How can a binder grip a surface where greasy side chains sit right beside charged ones? This site on glyoxalase mixes prolines, isoleucines and a tryptophan with glutamate, lysine and arginine, spread over loops and strands. A binder has to cover the nonpolar patches without leaving buried polar groups short of partners.

The target sequence: MPDHRVTAILPCHDLDRSQAFYERIGLVLDSDYGDYRILSDGRGWHLHLRAQDMSKLQAPHNPFGLYLYVEDVDAVADRVREAIIEPGAPHLKPWGTYEFAVSDPDGVLVRVGRVAQ

The starting binder, a nanobody (VHH): QVQLQESGGGVVGPGGSLRLACAFSGRIDSSYVLAWFRQTPGEERDFVAAILWSSGKTSYGDFVEGRFTITRDNAKNTVNLQMNFLKPEDTADYYCAALGPFGNRASDNYWGQGTQVTVSS

Folding the sequences together gives this model.
Amino acid sequence: MPDHRVTAILPCHDLDRSQAFYERIGLVLDSDYGDYRILSDGRGWHLHLRAQDMSKLQAPHNPFGLYLYVEDVDAVADRVREAIIEPGAPHLKPWGTYEFAVSDPDGVLVRVGRVAQ
Amino acid sequence: QVQLQESGGGVVGPGGSLRLACAFSGRIDSSYVLAWFRQTPGEERDFVAAILWSSGKTSYGDFVEGRFTITRDNAKNTVNLQMNFLKPEDTADYYCAALGPFGNRASDNYWGQGTQVTVSS
């Protein structure tokens, strides 16, 4: 059966800053079309970055969120420690994930976690 | 606006027990998490326990090892931490927090002022 999947296309004010941010999380550049870039982790994540003037969007009001499932949450957290929103994260949440959260350069809330079992 | 006030800290011998209480004022929606954190000087705050305000589901930091129990009383707007079998390494300032719903920014989080727990040898 063919697999169905969906991927985010994120508007980015500065593609270089956004790419650098997601590279720290573990994605790598797959394709560069100038004002549009595709990142992947080679393991199932795909993320599209699209250049867009975001000067009228206030970053704290960006309504988008991503949840990125990873095997080693602590390793990713160490690479982005200074950007982690909640002190003491990552930690187990009552809803059954071990996770932390960061904000990307345009204010997208990015959660990184795993199901705790 | 939510304000939190911790109480119940103090000095206890190894193996002893303390019960911390957190009273809060204001309204929180049902998706908030109430939590306890602790901090020793020069270190980051460490996660102790959390409870979903709506459902009562809980989670604990690994170091708790079954020794602490978080509970809530929705009618009294309180969250408690029963701490048993205390060890010297549990010595810290303990903070109550109300953490916002999924997807919210740090500005949706509220913190108490802390209560000191000292486990003396």
């Amino acid at each position: 059966m063919p697999d169905h999947r969906v991927t985010a296309i994120l508007p980015c004010h500065d593609l270089d800053r956004s790419q650098a941010f997601y590279e720290r999380i573990g994605l790598v550049l797959d394709s560069d079309y100038g004002d549009y870039r595709i990142l992947s982790d080679g393991r199932g994540w795909h993320l599209h970055l699209r250049a867009q003037d975001m000067s009228k969007l206030q970053a704290p009001h960006n309504p988008f969120g991503l949840y990125l499932y990873v095997e080693d949450v602590d390793a990713v957290a160490d690479r982005v420690r200074e950007a982690i929103i909640e002190p003491g994260a990552p930690h187990l949440k009552p809803w059954g994930t071990y996770e932390f959260a960061v904000s990307d350069p345009d204010g997208v809330l990015v959660r990184v976690g795993r199901v705790a079992q | 606006q939510v304000q939190l006030q911790e109480s119940g800290g103090g000095v206890v011998g190894p193996g002893g027990s303390l019960r911390l209480a957190c009273a809060f004022s204001g309204r929180i929606d049902s998706s908030y998490v109430l939590a306890w954190f602790r901090q020793t000087p020069g270190e980051e705050r460490d996660f102790v326990a959390a409870i979903l305000w709506s459902s009562g589901k809980t989670s604990y930091g690994d170091f708790v090892e079954g020794r602490f129990t978080i509970t809530r009383d929705n009618a009294k707007n309180t969250v408690n931490l029963q701490m048993n079998f205390l060890k010297p390494e549990d010595t810290a300032d303990y903070y109550c927090a109300a953490l916002g719903p999924f997807g919210n920014r740090a500005s949706d989080n509220y913190w108490g002022q802390g209560t000191q727990v000292t486990v003396s040898s």

All structures and outcomes here are computed, not measured, and real binding may differ. Numbering runs sequentially along each chain, not by an antibody scheme. Residues belong to the nanobody unless identified as the target's. Each trial is compared with the parent, the best design so far.

## Trial 1: Proline in CDR3

What does P101I do to the starting design?

Predicted binding is improved. P101 only grazes the target's R111, whereas I101 rests against the target's W95 and forms a hydrogen bond from its own backbone to that arginine. Isoleucine offers both a branched hydrophobic side chain and the backbone NH that proline lacks, and either may help. S59 also gains contact with the target's P94. This design becomes the parent.

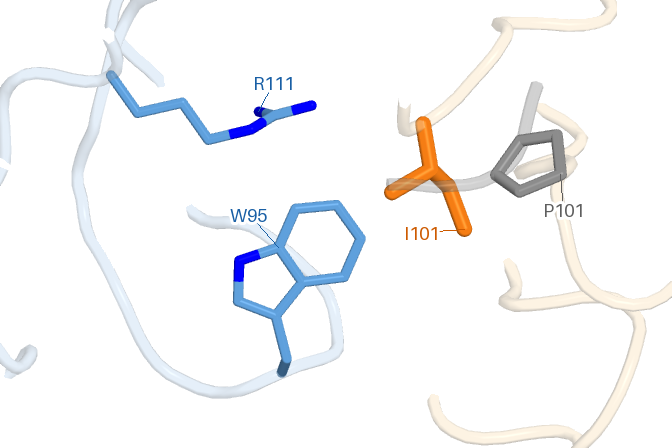
P101I, with the old side chain in gray, the new one in orange, and the target's W95 and R111 in blue. Only one of the repeated predictions is pictured each time, with dashes for its possible hydrogen bonds; the description keeps to bonds found in a majority of the models.

## Trial 2: One base for another

Does R105K, in CDR3, make a difference?

Predicted binding is essentially unchanged, and the parent stays. R105 lies against the target's P60, while lysine only brushes the target's P60, H61 and I85. K57 also loses contact with the target's P94. The positive charge is preserved, and the lost packing seems to matter little.

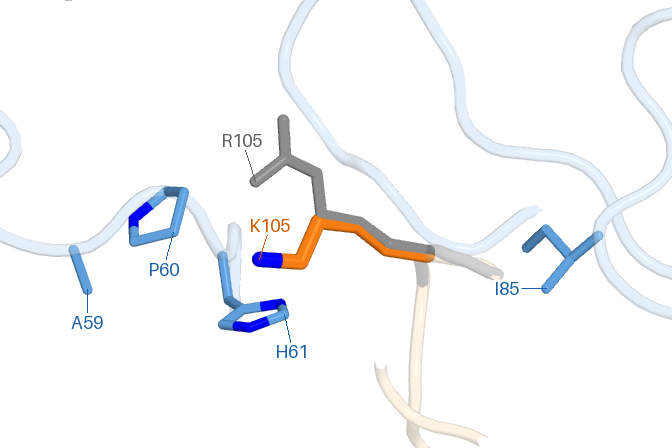
R105K beside the target's A59, P60, H61 and I85.

## Trial 3: Hydrophobic residues in two loops

What happens when S59F in CDR2 joins G103I and N104L in CDR3?

Predicted affinity falls sharply, and the nanobody cannot be placed with confidence. In the parent, S59 and N104 hydrogen-bond to the target's backbone at L92 and G107 respectively, while G103 skims the target's I85 and L109. The replacements add bulk and cannot make those side-chain bonds, but this trial does not separate their effects.

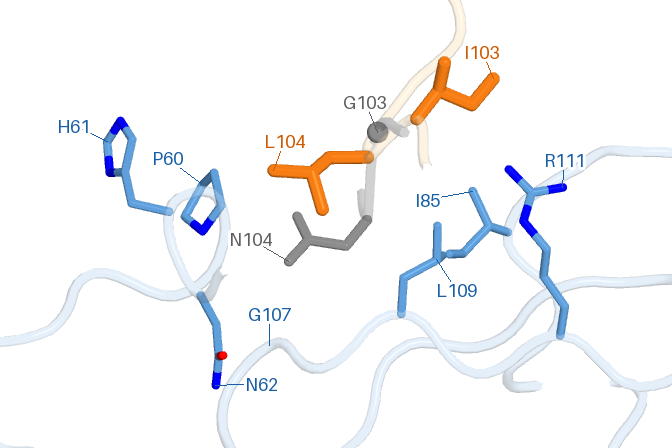
N104L and G103I near the target's P60, N62, I85, G107 and L109.

## Trial 4: Tyrosine at 104

How does N104Y fare alone?

It comes out about level in the prediction and is not kept. N104 touches the target's P60 and L109 and hydrogen-bonds with its S103 and G107. Tyrosine instead lies against the target's I85, E86, K93, A101, L109 and R111, bonding to its K93 and E99. Meanwhile, F37 and L99 lose the target's E86, and K57 loses its P94. Gains and losses may cancel.

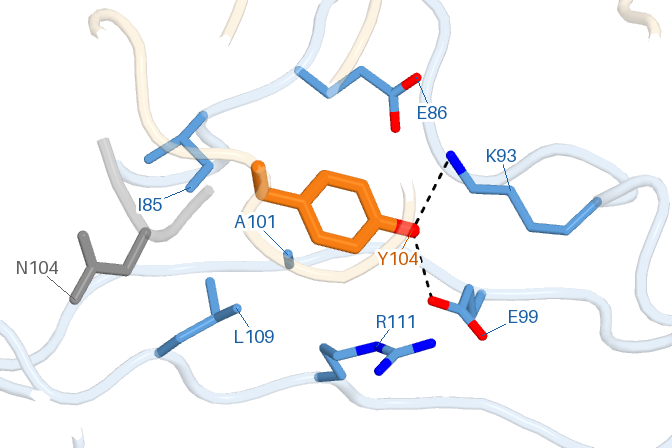
N104Y among the target's I85, E86, K93, E99 and L109, with the old binder laid onto the new pose.

## Trial 5: Around I101

What comes of combining L99F, G100E and F102L in CDR3?

The predicted effect is roughly neutral, so the parent stands. F99 meets the target's E86 as leucine does, E100 finds no lasting partner, and L102 remains at the fringe of the target's L109. N109 gains a hydrogen bond to the target's I85 backbone, while F37 loses its contact with the target's E86.

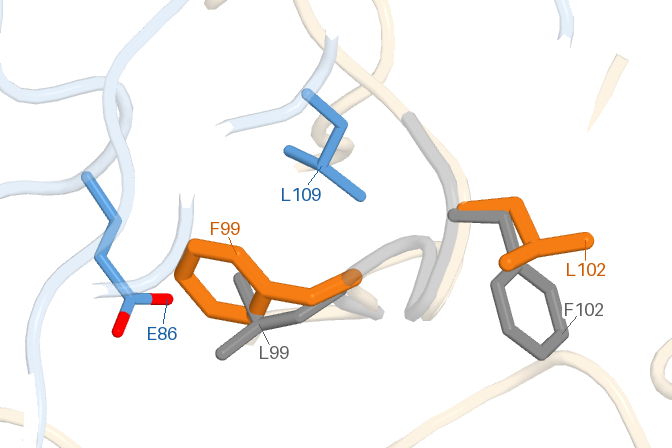
L99F and F102L with the target's E86 and L109.

## Trial 6: Positions 59, 100 and 102

How does the design respond to S59K, G100L and F102T?

It comes out far behind in the prediction, with no reliable binding pose. G100 and F102 hardly reach the target in the parent, but S59 nestles against the target's L92, K93 and P94. A long, charged lysine may not fit there, although the CDR3 mutations could also contribute.

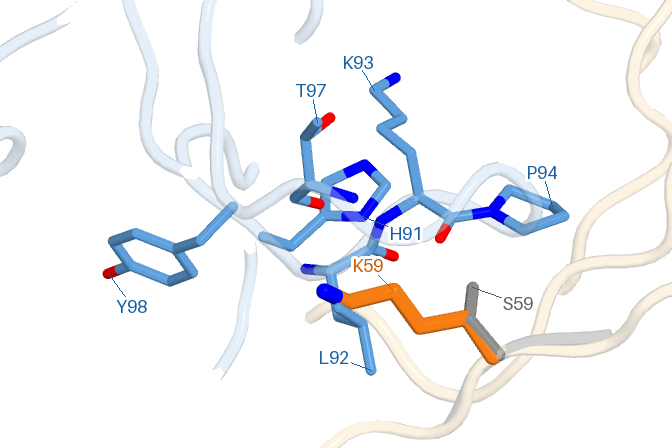
S59K laid onto the parent's pose, near the target's H91, L92, K93 and P94.

## Trial 7: Phenylalanine at 59

What does S59F do by itself?

Predicted binding is greatly reduced, and no convincing complex emerges. Phenylalanine removes the hydroxyl that bonds to the target's L92 backbone and puts a large ring where serine fits closely. This mutation alone is enough to produce a loss like that in trial 3, though that does not show the other two to be harmless.

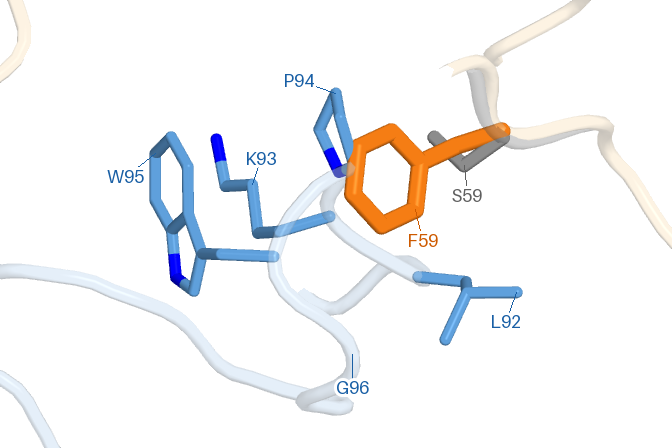
S59F laid onto the parent's pose, beside the target's L92, K93, P94 and W95.

## Trial 8: Two rings and an acid

Where do L52F in CDR2 and G103D and N109H in CDR3 lead?

The predicted effect is strongly negative, leaving the pose uncertain. L52 normally covers the target's P94 and W95, while G103 and N109 make only glancing contact around its I85. A rigid ring may crowd the first patch, or aspartate may restrict a loop that relies on glycine's flexibility. Neither idea is tested separately.

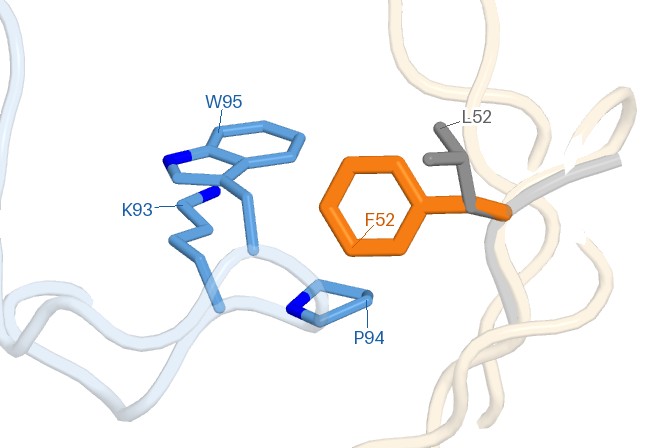
L52F laid onto the parent's pose, with the target's K93, P94 and W95.

## Trial 9: Three acids

What if L52E, L99D and G100D are made together?

Predicted affinity drops steeply, with no dependable pose. L52E puts a charge where leucine meets the target's nonpolar P94 and W95. L99D puts a carboxylate by the target's E86, and G100D adds another next door. Lost hydrophobic packing and charge repulsion are both plausible causes.

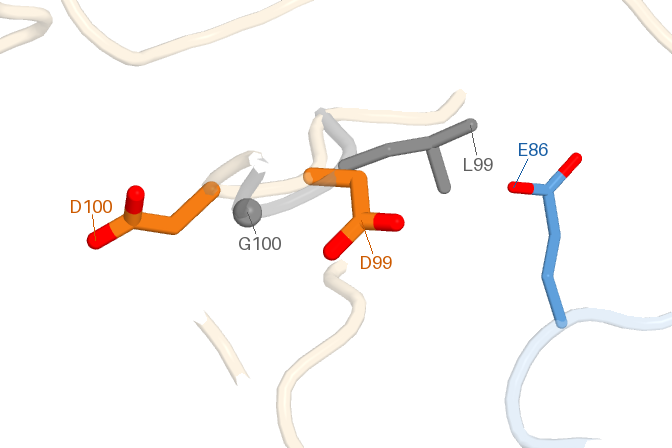
L99D and G100D laid onto the parent's pose, near the target's E86.

## Trial 10: Alanine in CDR1

What is the effect of V33A?

Predicted binding is reduced. Valine presses against the target's W95, while the shorter alanine scarcely reaches that ring or the neighboring proline. K57 and L99 also lose their contacts with the target's P94 and E86, respectively. Valine's two methyl groups probably provide useful cover for the tryptophan.

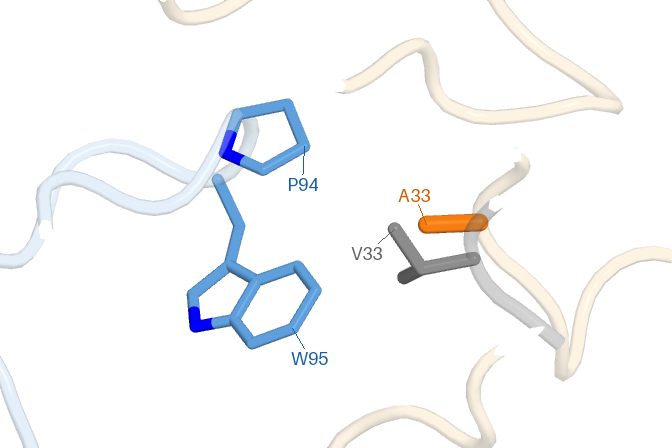
V33A next to the target's P94 and W95.

## Trial 11: Positions 57, 58 and 106

How do K57V and T58I in CDR2 work with A106M in CDR3?

This variant lands far behind the parent in the prediction, without a trustworthy pose. In the parent, K57 leans on the target's P94, T58 grazes it, and A106 just reaches the target's I85. All three mutations increase hydrophobicity, but these modest contacts do not explain so large a loss.

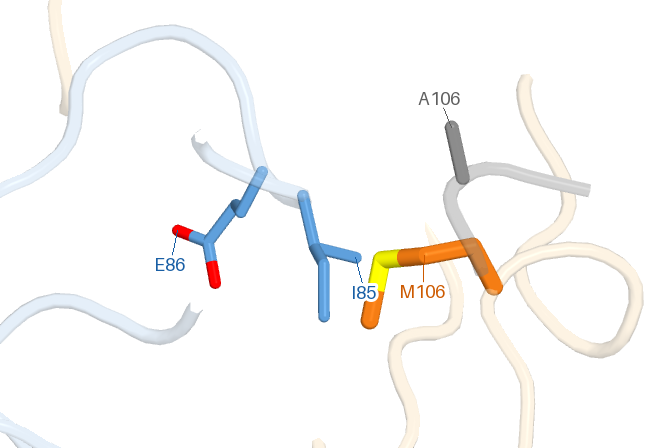
A106M laid onto the parent's pose, by the target's I85 and E86.

## Trial 12: Larger side chains in each CDR

What follows from V33M, A50L and A106L?

Predicted affinity falls a long way, although the partners change little. M33 still contacts the target's W95, L50 still meets its P94, and L106 remains marginal at its I85. K57 loses the target's P94, and F37 gains its P87. Crowding is possible, but the contacts leave the size of the drop unexplained.

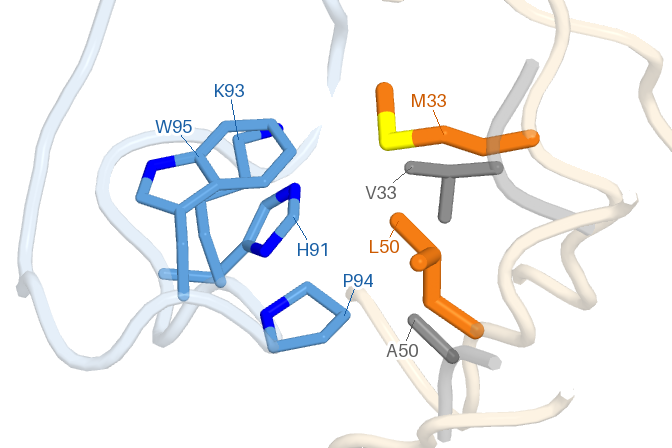
V33M and A50L with the target's H91, K93, P94 and W95.

## Trial 13: Histidine at 104

How does N104H compare with the parent?

The predicted effect is negative. Histidine keeps contact with the target's L109 but gives up its P60 and the hydrogen bonds with its S103 and G107. F37 also loses the target's E86. Unlike tyrosine in trial 4, histidine gains no new partners in exchange, which may explain the difference.

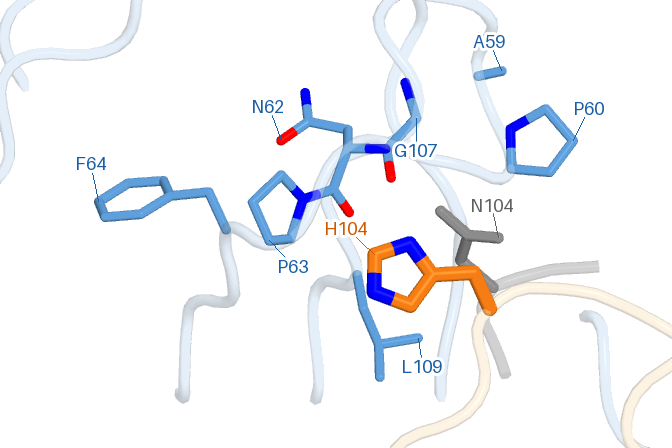
N104H near the target's P60, N62, F64, G107 and L109.

## Trial 14: Tyrosine at 59

What happens with S59Y, which exchanges one hydroxyl-bearing residue for another?

Predicted binding is severely reduced, and the nanobody's placement becomes unclear. Tyrosine carries its hydroxyl much farther out, probably too far to replace serine's bond to the target's L92 backbone. Together with S59F, this suggests there is little room here.

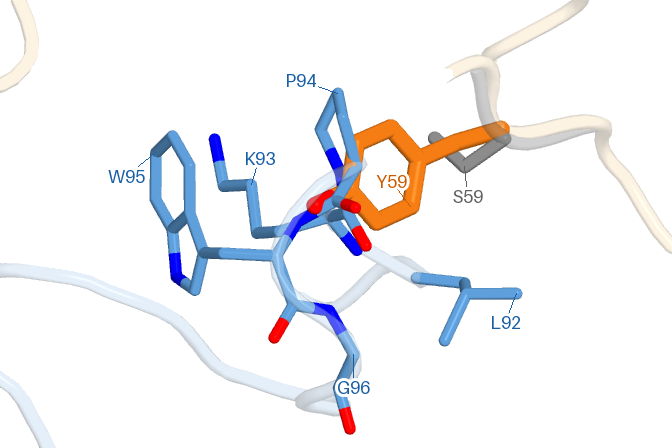
S59Y laid onto the parent's pose, beside the target's L92, K93, P94 and W95.

## Trial 15: Positions 52, 57 and 102

What do L52N, K57R and F102W do together?

They come out far behind in the prediction, with no well-defined complex. In the parent, L52 and K57 both rest on the target's P94, and L52 also meets its W95. Polar asparagine may suit those rings poorly, but the larger residues at 57 and the peripheral 102 could share responsibility.

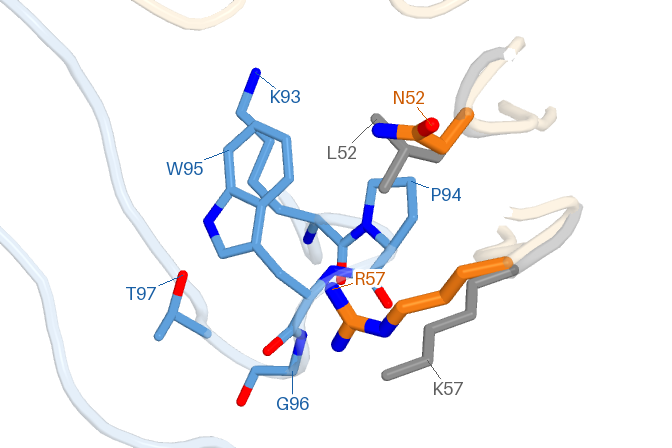
K57R and L52N laid onto the parent's pose, near the target's K93, P94 and W95.

## Trial 16: Polar groups in CDR3

What is the result of L99Y, G100S and N104R?

Predicted affinity rises, and all three mutations are kept. Y99 retains leucine's contact with the target's E86, adds its P87 and hydrogen-bonds to its K93. S100 only brushes the target's E86. R104 stays against the target's L109 and bonds to its backbone at N62 as well as G107, a role suited to arginine's long reach and multiple donors.

Elsewhere, F37 shifts from the target's E86 to its P87 and G88, A106 settles onto its I85, and R105 leaves its P60. The new hydrogen bonds may drive the gain, but no single mutation can take the credit.

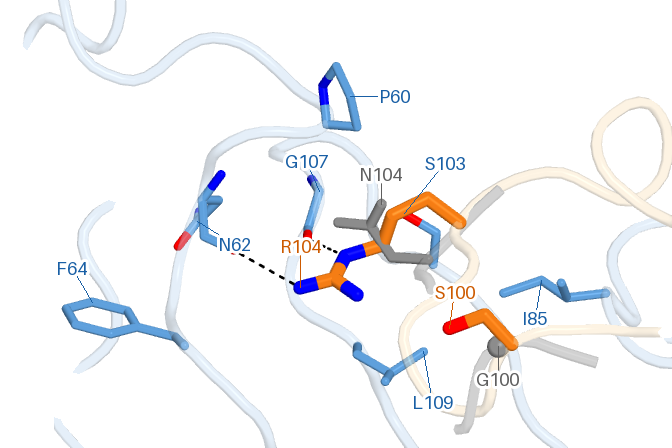
N104R and G100S with the target's P60, N62, I85, G107 and L109.

## What does this target want from a binder?

The best design carries L99Y, G100S, P101I and N104R. It comes out far ahead of the start in the prediction, with an interface modelled at moderate confidence.

Its sequence: QVQLQESGGGVVGPGGSLRLACAFSGRIDSSYVLAWFRQTPGEERDFVAAILWSSGKTSYGDFVEGRFTITRDNAKNTVNLQMNFLKPEDTADYYCAAYSIFGRRASDNYWGQGTQVTVSS

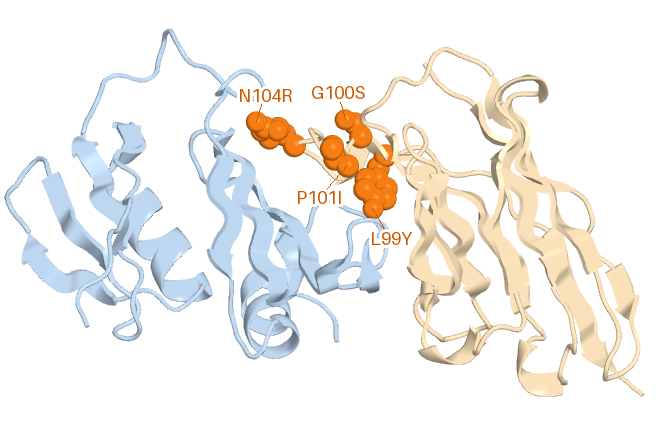
The whole final complex, with the target in pale blue, the binder in pale orange and the side chains that differ from the start as orange spheres.

The predictions favor closely fitted nonpolar side chains around the target's P94 and W95: V33, A50, L52 and I101, with single mutations supporting the choices at 33 and 101. They also favor a small hydrogen-bonding residue at 59, where serine meets the target's L92 backbone. In CDR3, the favored combination includes residues that both pack and hydrogen-bond, Y99 toward the target's K93 and R104 toward its N62 and G107 backbone. Framework residues F37, F47 and W111 cover the target's P87, G88 and H91, though no trial varies them.

The predictions argue against aromatic rings at 59, alanine at 33 and histidine at 104. Less directly, since the evidence comes from combined mutations, they discourage replacing L52, enlarging 33, 50 and 106 together, and clustering acids near the target's E86. Overall, they favor side chains matched in size and polarity to each patch over added bulk alone.